# Fitting an antibody to a GNAT acetyltransferase

This site on a gammaproteobacterial acetyltransferase of the GNAT family poses a mixed chemical problem. Aromatic and aliphatic side chains lie among charged ones, so a binder must cover greasy surface without stripping water from charges that have no partner.

Target sequence: MNIEYRFIDVETDYETCYEFRKDAYFCSFATYQGFETFIEGYKERLLERIHHPDWFYFHLWYGGRIIGQLEFRCFSTLKKTGYLHLIYLAAEYRGMGLAGELERFIAGRLMEKGCQYCLLSVSRSNQRTLIHYAKFGWHYDSPNPKHDTTDFYLRVLSE

Starting antibody Fv: VH: QVQLQQSGAELVKPGASVKLSCKASGYTNPTFFFHWVKQRPGQGLEWIGEILLLGGVTNYNQIFEGKATLTVDKSSTTAYLQLSSLTSEDSAVYYCARTASVTSPMAYWGQGTSVTVSS VL: DIVMTQSPSSLTVTAGEKVTMTCKSSQSLYDEEVDLDLLTWYQQIPGQPPKLLIYWASKRASGVPDRFTGSGSGTDFTLTISSVQAEDLAVYYCQNGLSTPLTFGVGTKLELK

A model of the two together, with the target as the first chain:
Amino acid sequence: MNIEYRFIDVETDYETCYEFRKDAYFCSFATYQGFETFIEGYKERLLERIHHPDWFYFHLWYGGRIIGQLEFRCFSTLKKTGYLHLIYLAAEYRGMGLAGELERFIAGRLMEKGCQYCLLSVSRSNQRTLIHYAKFGWHYDSPNPKHDTTDFYLRVLSE
Amino acid sequence: QVQLQQSGAELVKPGASVKLSCKASGYTNPTFFFHWVKQRPGQGLEWIGEILLLGGVTNYNQIFEGKATLTVDKSSTTAYLQLSSLTSEDSAVYYCARTASVTSPMAYWGQGTSVTVSS
Amino acid sequence: DIVMTQSPSSLTVTAGEKVTMTCKSSQSLYDEEVDLDLLTWYQQIPGQPPKLLIYWASKRASGVPDRFTGSGSGTDFTLTISSVQAEDLAVYYCQNGLSTPLTFGVGTKLELK
């Protein structure tokens, strides 16, 4: 499969971003309860951040369609650590072996910015996702003090 | 119980090098830093640098670049501090410390290793 | 580099008195990802290694007595000892936990007389 990574065009494609976030939310929590609060201000944050050199917002394109979305950033001050906010594939493109390519793309972009590590937060009940992260070199770190149902996982980007 | 055991006192001549060790027991997961801290007699604490057990990635205080080298042996969960081109300014107690996780503070401290540089 | 400024340099107090000391960072130590101020306090009794006292500005480490309280946010932090005891004779250090180098303050020395 030949995936094209394009910066998100928020003005044209925001509705796709919204729907992907909504599906990702359900995949993580098995409910839409709380999503309206979660997504509040999302468009405004995208518009503000899309021009920032340390924020990365990509749509994945295949066959003229948007099939996924990446949101991540590099912290220049916090121990050279990146943060993965979203790694998303539309349901029909899951289980096709694309995850490894996405992990390498994210790591490559963060390392170009000088990051050495990456953190993510994931629901401890999302067992399929946890198995997948373990496969790609993510290690359990600690409970997330901000969100009590999630845990931090760490990846060393050069590995 | 996490415990840190540091190597013994060193009496060395100017211009030499010394390699200090810090062995951790009670290991759980590899997502923690070893840190090294210098303290000269009657003075405060100076952060030398850190090394992540997972992957061996280092960060140094720039004033110790060229002076200090941090390494780790994952199989024995042991961190090393090498000090090169020793001078009297390097005479100090050197502490190792360890975090519980990447984002947590230096919760566990070794007993310190005294280094004396004399002619 | 984040500069950590502690005040006063030393305190002499009578046992049972309340003690307050301050730590000011040259930059905010607030981390949005964890919603915490990454300021750490250590106690160093003469002849001993430093001991973790307070982390995340206000959380007491395991085994630390209730008389020790950390407070503050952003750039301004305070360590309070509500009723000083003889075993509290030590130097107290604050440390930046946000970004490397993880700098220490010069310390506040607590003496009992």

All structures and binding effects here are predicted by computation, and none is measured. Numbering runs sequentially along each chain. Each mutant is made from, and compared with, the best design so far, called the parent.

## CDR-H1, CDR-H2 and the light-chain loops

Does serine in place of heavy-chain Thr31, with aspartate in place of light-chain Leu98, compromise binding? Yes, predicted binding weakens, and the parent stays. In CDR-H1, Ser31 keeps the hydrogen bond to the backbone of target Tyr140 but loses the one to Asp141, along with packing against Asp141 and Leu154. Position 98 in CDR-L3 only grazes the target either way. Threonine's missing methyl group may explain the loss, though neither change is tested alone.

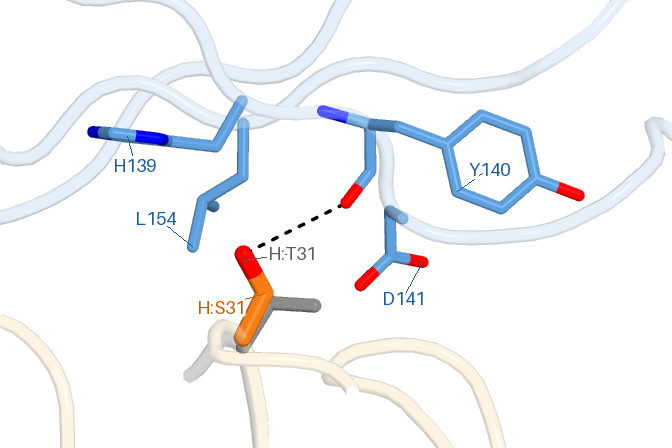
Serine (orange) replaces heavy-chain Thr31 (gray) near target Tyr140, Asp141 and Leu154 (blue). Only one of the repeated predictions is pictured each time, with dashes for its possible hydrogen bonds; only those that persist from model to model count as bonds in the text.

How does affinity respond to tyrosine in place of heavy-chain Gly55 and glutamate in place of light-chain Val34? Predicted affinity falls sharply, and both changes are dropped. In the parent, Gly55 in CDR-H2 makes no lasting contact, while Val34 in CDR-L1 rests against target Pro145 and Phe152. A charge may suit that nonpolar patch poorly, but the mutant cannot be placed reliably, so the cause is uncertain.

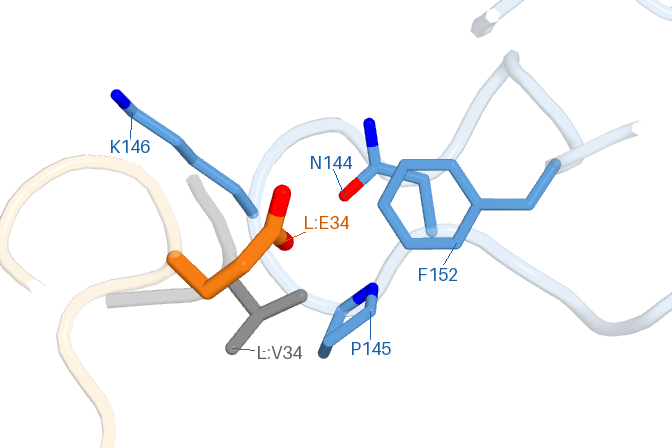
Glutamate replaces light-chain Val34 near target Pro145 and Phe152, with the mutant laid onto the parent's pose.

Is alanine in place of heavy-chain Gly55 worth making for tighter binding? Likely so: predicted binding improves, and this mutant becomes the parent. The added methyl group meets target Glu159. Elsewhere, heavy-chain Asn59 gains a hydrogen bond to target Gln116, and light-chain Leu98 pairs its backbone with that of target Lys79, although some contacts with target Asp141 and Val156 disappear. Alanine may stiffen the loop and shift how the antibody sits.

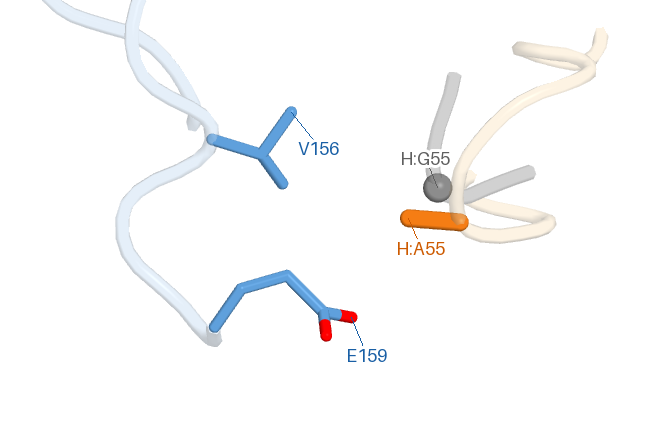
Alanine replaces heavy-chain Gly55 near target Val156 and Glu159.

## CDR-H3, CDR-L3 and their neighbours

What follows from isoleucine in place of heavy-chain Thr103 and tyrosine in place of light-chain Thr100? Modelled binding becomes stronger, and both changes carry forward. Each threonine only brushes the target. Now Ile103 in CDR-H3 presses against target Phe152, and Tyr100 in CDR-L3 lies against target Lys79 and Lys80, whose long hydrocarbon stems can suit a ring. Either or both could supply the gain.

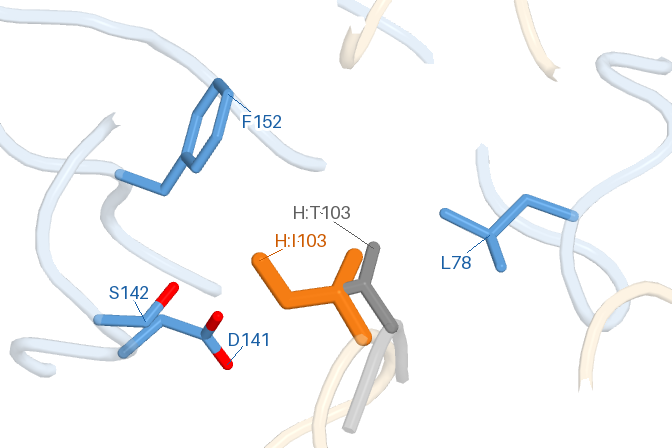
Isoleucine replaces heavy-chain Thr103 near target Ser142 and Phe152.

Does leucine in place of light-chain Tyr100 at least match the parent? No, it is predicted to fall short, so tyrosine stays. Leucine touches target Lys79 but gives up Lys80, and light-chain Leu102 loses its contact with Lys79. The broader ring seems better able to span both lysines.

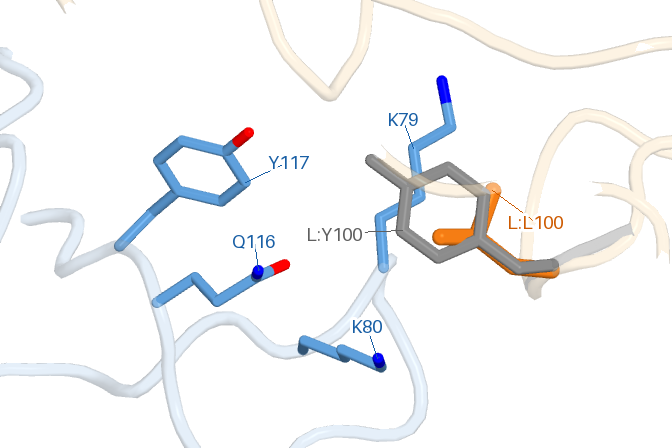
Leucine replaces light-chain Tyr100 near target Lys79 and Lys80.

Is binding compromised by tryptophan in place of light-chain Val34 and aspartate in place of light-chain Ser99? Yes, the predicted loss is large, and neither is kept. Trp34 adds target Tyr83 and Leu119 to valine's contact with Phe152, while Asp99 loses serine's faint contact with target Thr77 and Lys79. Heavy-chain Ser101 also lets go of target Asp141. The bulky ring may shift the antibody, though the aspartate could share the blame.

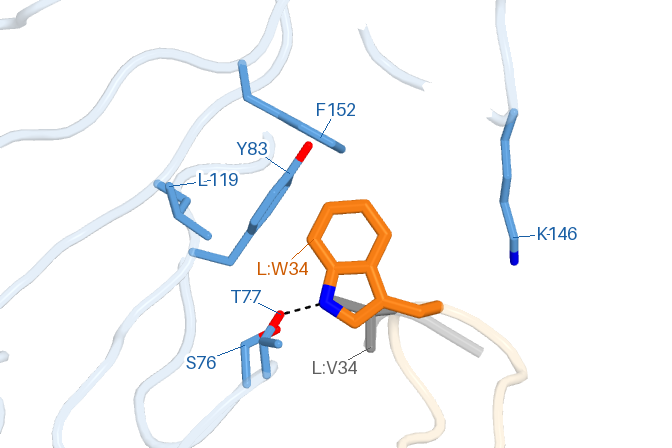
Tryptophan replaces light-chain Val34 near target Tyr83, Leu119 and Phe152, with the parent laid onto the mutant's pose.

What happens to affinity with valine in place of light-chain Gly97? Predicted affinity holds about steady, and the parent stays. Both residues merely skim target Leu78 and Lys79 from CDR-L3, so the extra carbons apparently find little to cover.

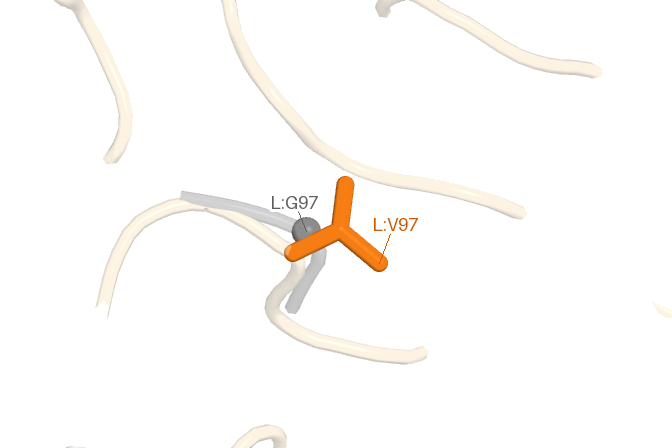
Valine replaces light-chain Gly97, with no target residue close enough to be drawn.

## CDR-H2 and the light-chain contacts

Would valine in place of heavy-chain Leu54 be worth making for tighter binding? Probably not: computed binding looks much the same, and leucine remains. The shorter side chain leaves target His139 and scarcely reaches Glu159, while heavy-chain Asn29 picks up target Tyr140. The lost contacts may be minor or offset.

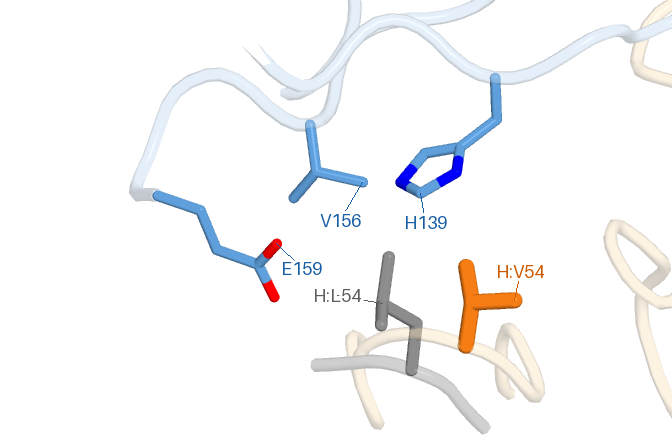
Valine replaces heavy-chain Leu54 near target His139, Val156 and Glu159.

What is the consequence of aspartate in place of light-chain Glu33 and threonine in place of light-chain Tyr100? Predicted binding becomes weaker, and the parent stands. Asp33 preserves the salt bridge to target Arg73 and the hydrogen bond to His85, whereas Thr100 retains only a glancing contact with target Lys79. Losing the ring is the likelier cause, in line with the leucine mutant, but the shorter acid may contribute.

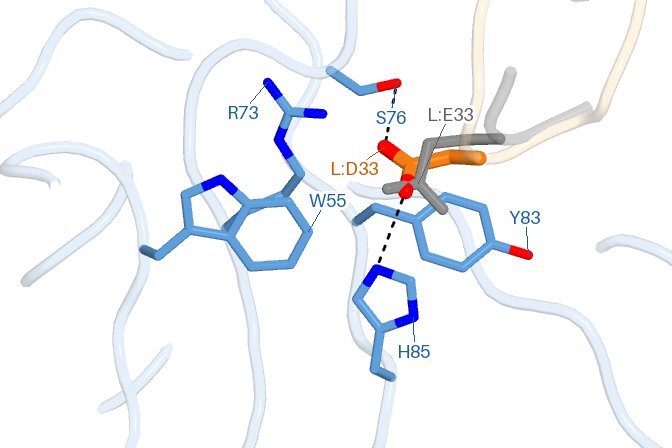
Aspartate replaces light-chain Glu33 near target Arg73, Tyr83 and His85.

## CDR-H3 and the target's strands

Does phenylalanine in place of heavy-chain Val102 meet the parent's standard? Yes, it surpasses it in predicted binding and becomes the parent. Valine contacts target Leu119 and Leu154. The ring keeps Leu154 and trades Leu119 for Thr81 and Tyr117, while the residue's backbone hydrogen-bonds to target Asp141 as well as Lys79. A flat, nonpolar side chain plausibly covers these strands more fully.

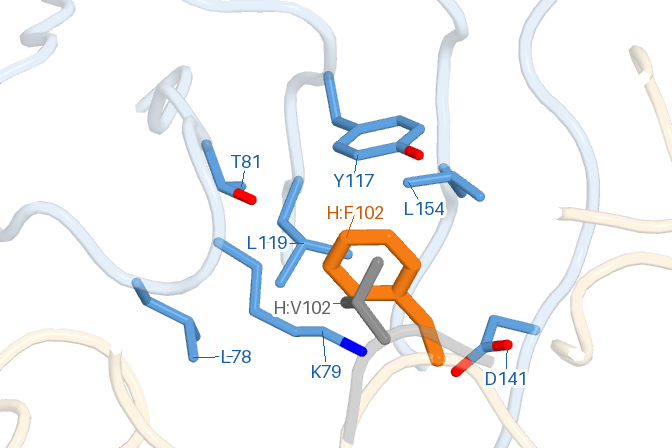
Phenylalanine replaces heavy-chain Val102 near target Thr81, Tyr117 and Leu154.

Does binding suffer with tryptophan in place of heavy-chain Phe102 and asparagine in place of light-chain Val34? Yes, modelled binding declines, and both are discarded. Trp102 hydrogen-bonds to target Thr81 but leaves Tyr117, and Asn34 exchanges packing against target Phe152 for a hydrogen bond to Tyr83. The salt bridge from heavy-chain Glu50 to target Lys79 also goes. The new bonds apparently fail to repay these losses, though neither change can be singled out.

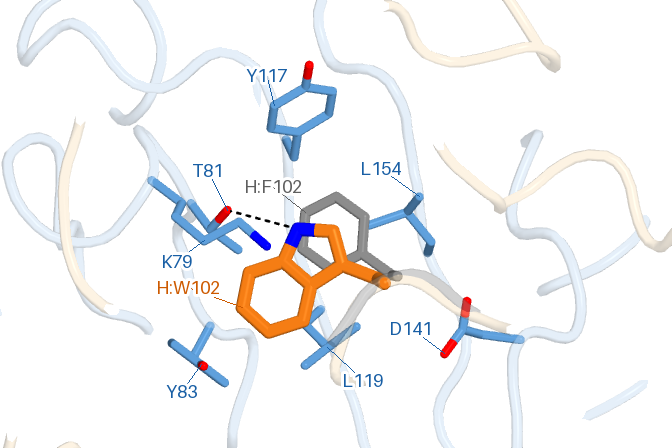
Tryptophan replaces heavy-chain Phe102 near target Lys79, Thr81 and Tyr117.

## Around CDR-H3: CDR-L1, CDR-H1 and CDR-L2

How does isoleucine in place of light-chain Glu32 alter affinity? Predicted affinity hardly moves, and glutamate stays. A salt bridge to target Arg73 gives way to slight contact with Arg49 and Arg73. The bridge may be dispensable because light-chain Glu33 also pairs with Arg73.

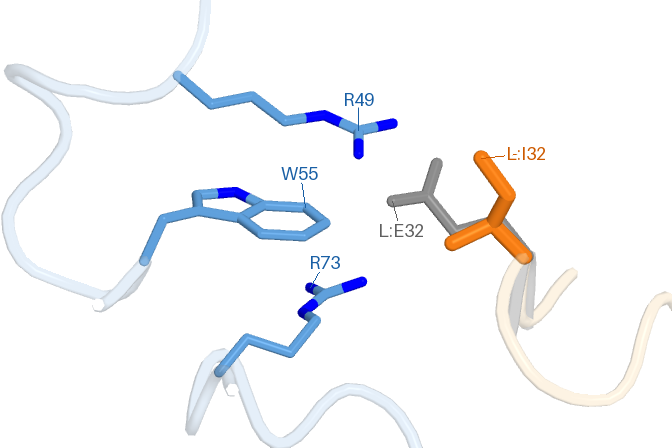
Isoleucine replaces light-chain Glu32 near target Arg49, Trp55 and Arg73.

Is proline in place of heavy-chain Asn29 worth synthesizing for a tighter grip? Probably not: predicted binding is essentially unchanged, and the parent is retained. Proline gives up asparagine's contact with target Tyr140, which suggests that this contact contributes little.

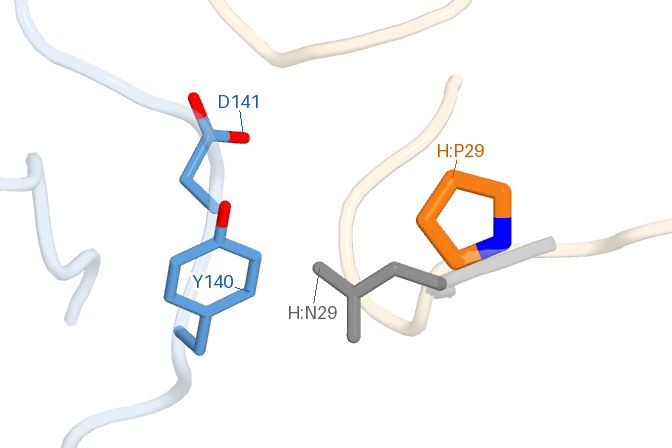
Proline replaces heavy-chain Asn29 near target Tyr140 and Asp141.

What do tyrosine in place of heavy-chain Phe102 and tyrosine in place of light-chain Trp56 do to binding? It is predicted to weaken, so neither is kept. Tyr102 still covers target Tyr117 and Leu154 and adds a hydrogen bond to Thr81. However, Tyr56 in CDR-L2 loses tryptophan's contact with target Pro145, and light-chain Asp35 loses its salt bridge and hydrogen bond to target Lys146. The cost could lie in those losses or in burying a hydroxyl group.

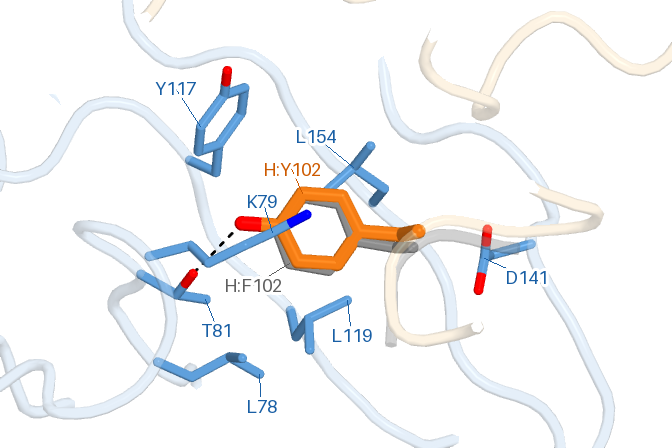
Tyrosine replaces heavy-chain Phe102 near target Thr81, Tyr117 and Leu154.

## The whole interface

The best design carries heavy-chain Ala55, Phe102 and Ile103 with light-chain Tyr100, and is predicted to bind far better than the start.

Its sequence: VH: QVQLQQSGAELVKPGASVKLSCKASGYTNPTFFFHWVKQRPGQGLEWIGEILLLAGVTNYNQIFEGKATLTVDKSSTTAYLQLSSLTSEDSAVYYCARTASFISPMAYWGQGTSVTVSS VL: DIVMTQSPSSLTVTAGEKVTMTCKSSQSLYDEEVDLDLLTWYQQIPGQPPKLLIYWASKRASGVPDRFTGSGSGTDFTLTISSVQAEDLAVYYCQNGLSYPLTFGVGTKLELK

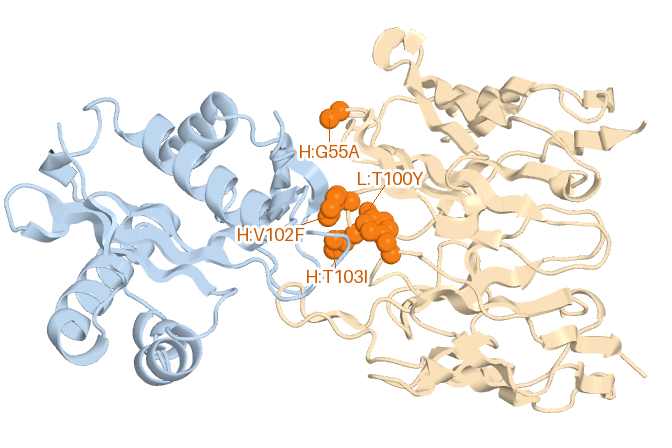
The final complex shows the target in pale blue and the antibody in pale orange, with side chains that differ from the start as orange spheres.

On the heavy chain, the predictions favor phenylalanine at 102 against target Thr81, Tyr117 and Leu154, and alanine at 55, each supported by a single change. Paired changes suggest a nonpolar isoleucine at 103 against target Phe152, and keeping threonine at 31 beside target Asp141.

On the light chain, they favor tyrosine at 100 across target Lys79 and Lys80, rather than leucine. More tentatively, they favor keeping Trp56 against target Pro145 and a small nonpolar residue at 34, since every mutant with a charged, bulky or polar residue there fares worse, always alongside another change. Light-chain Glu33 and Asp35 and heavy-chain Glu50 supply acidic partners for target Arg73, Lys146 and Lys79, respectively. Overall, the predictions argue against adding bulk or hydrogen bonds at the expense of established packing.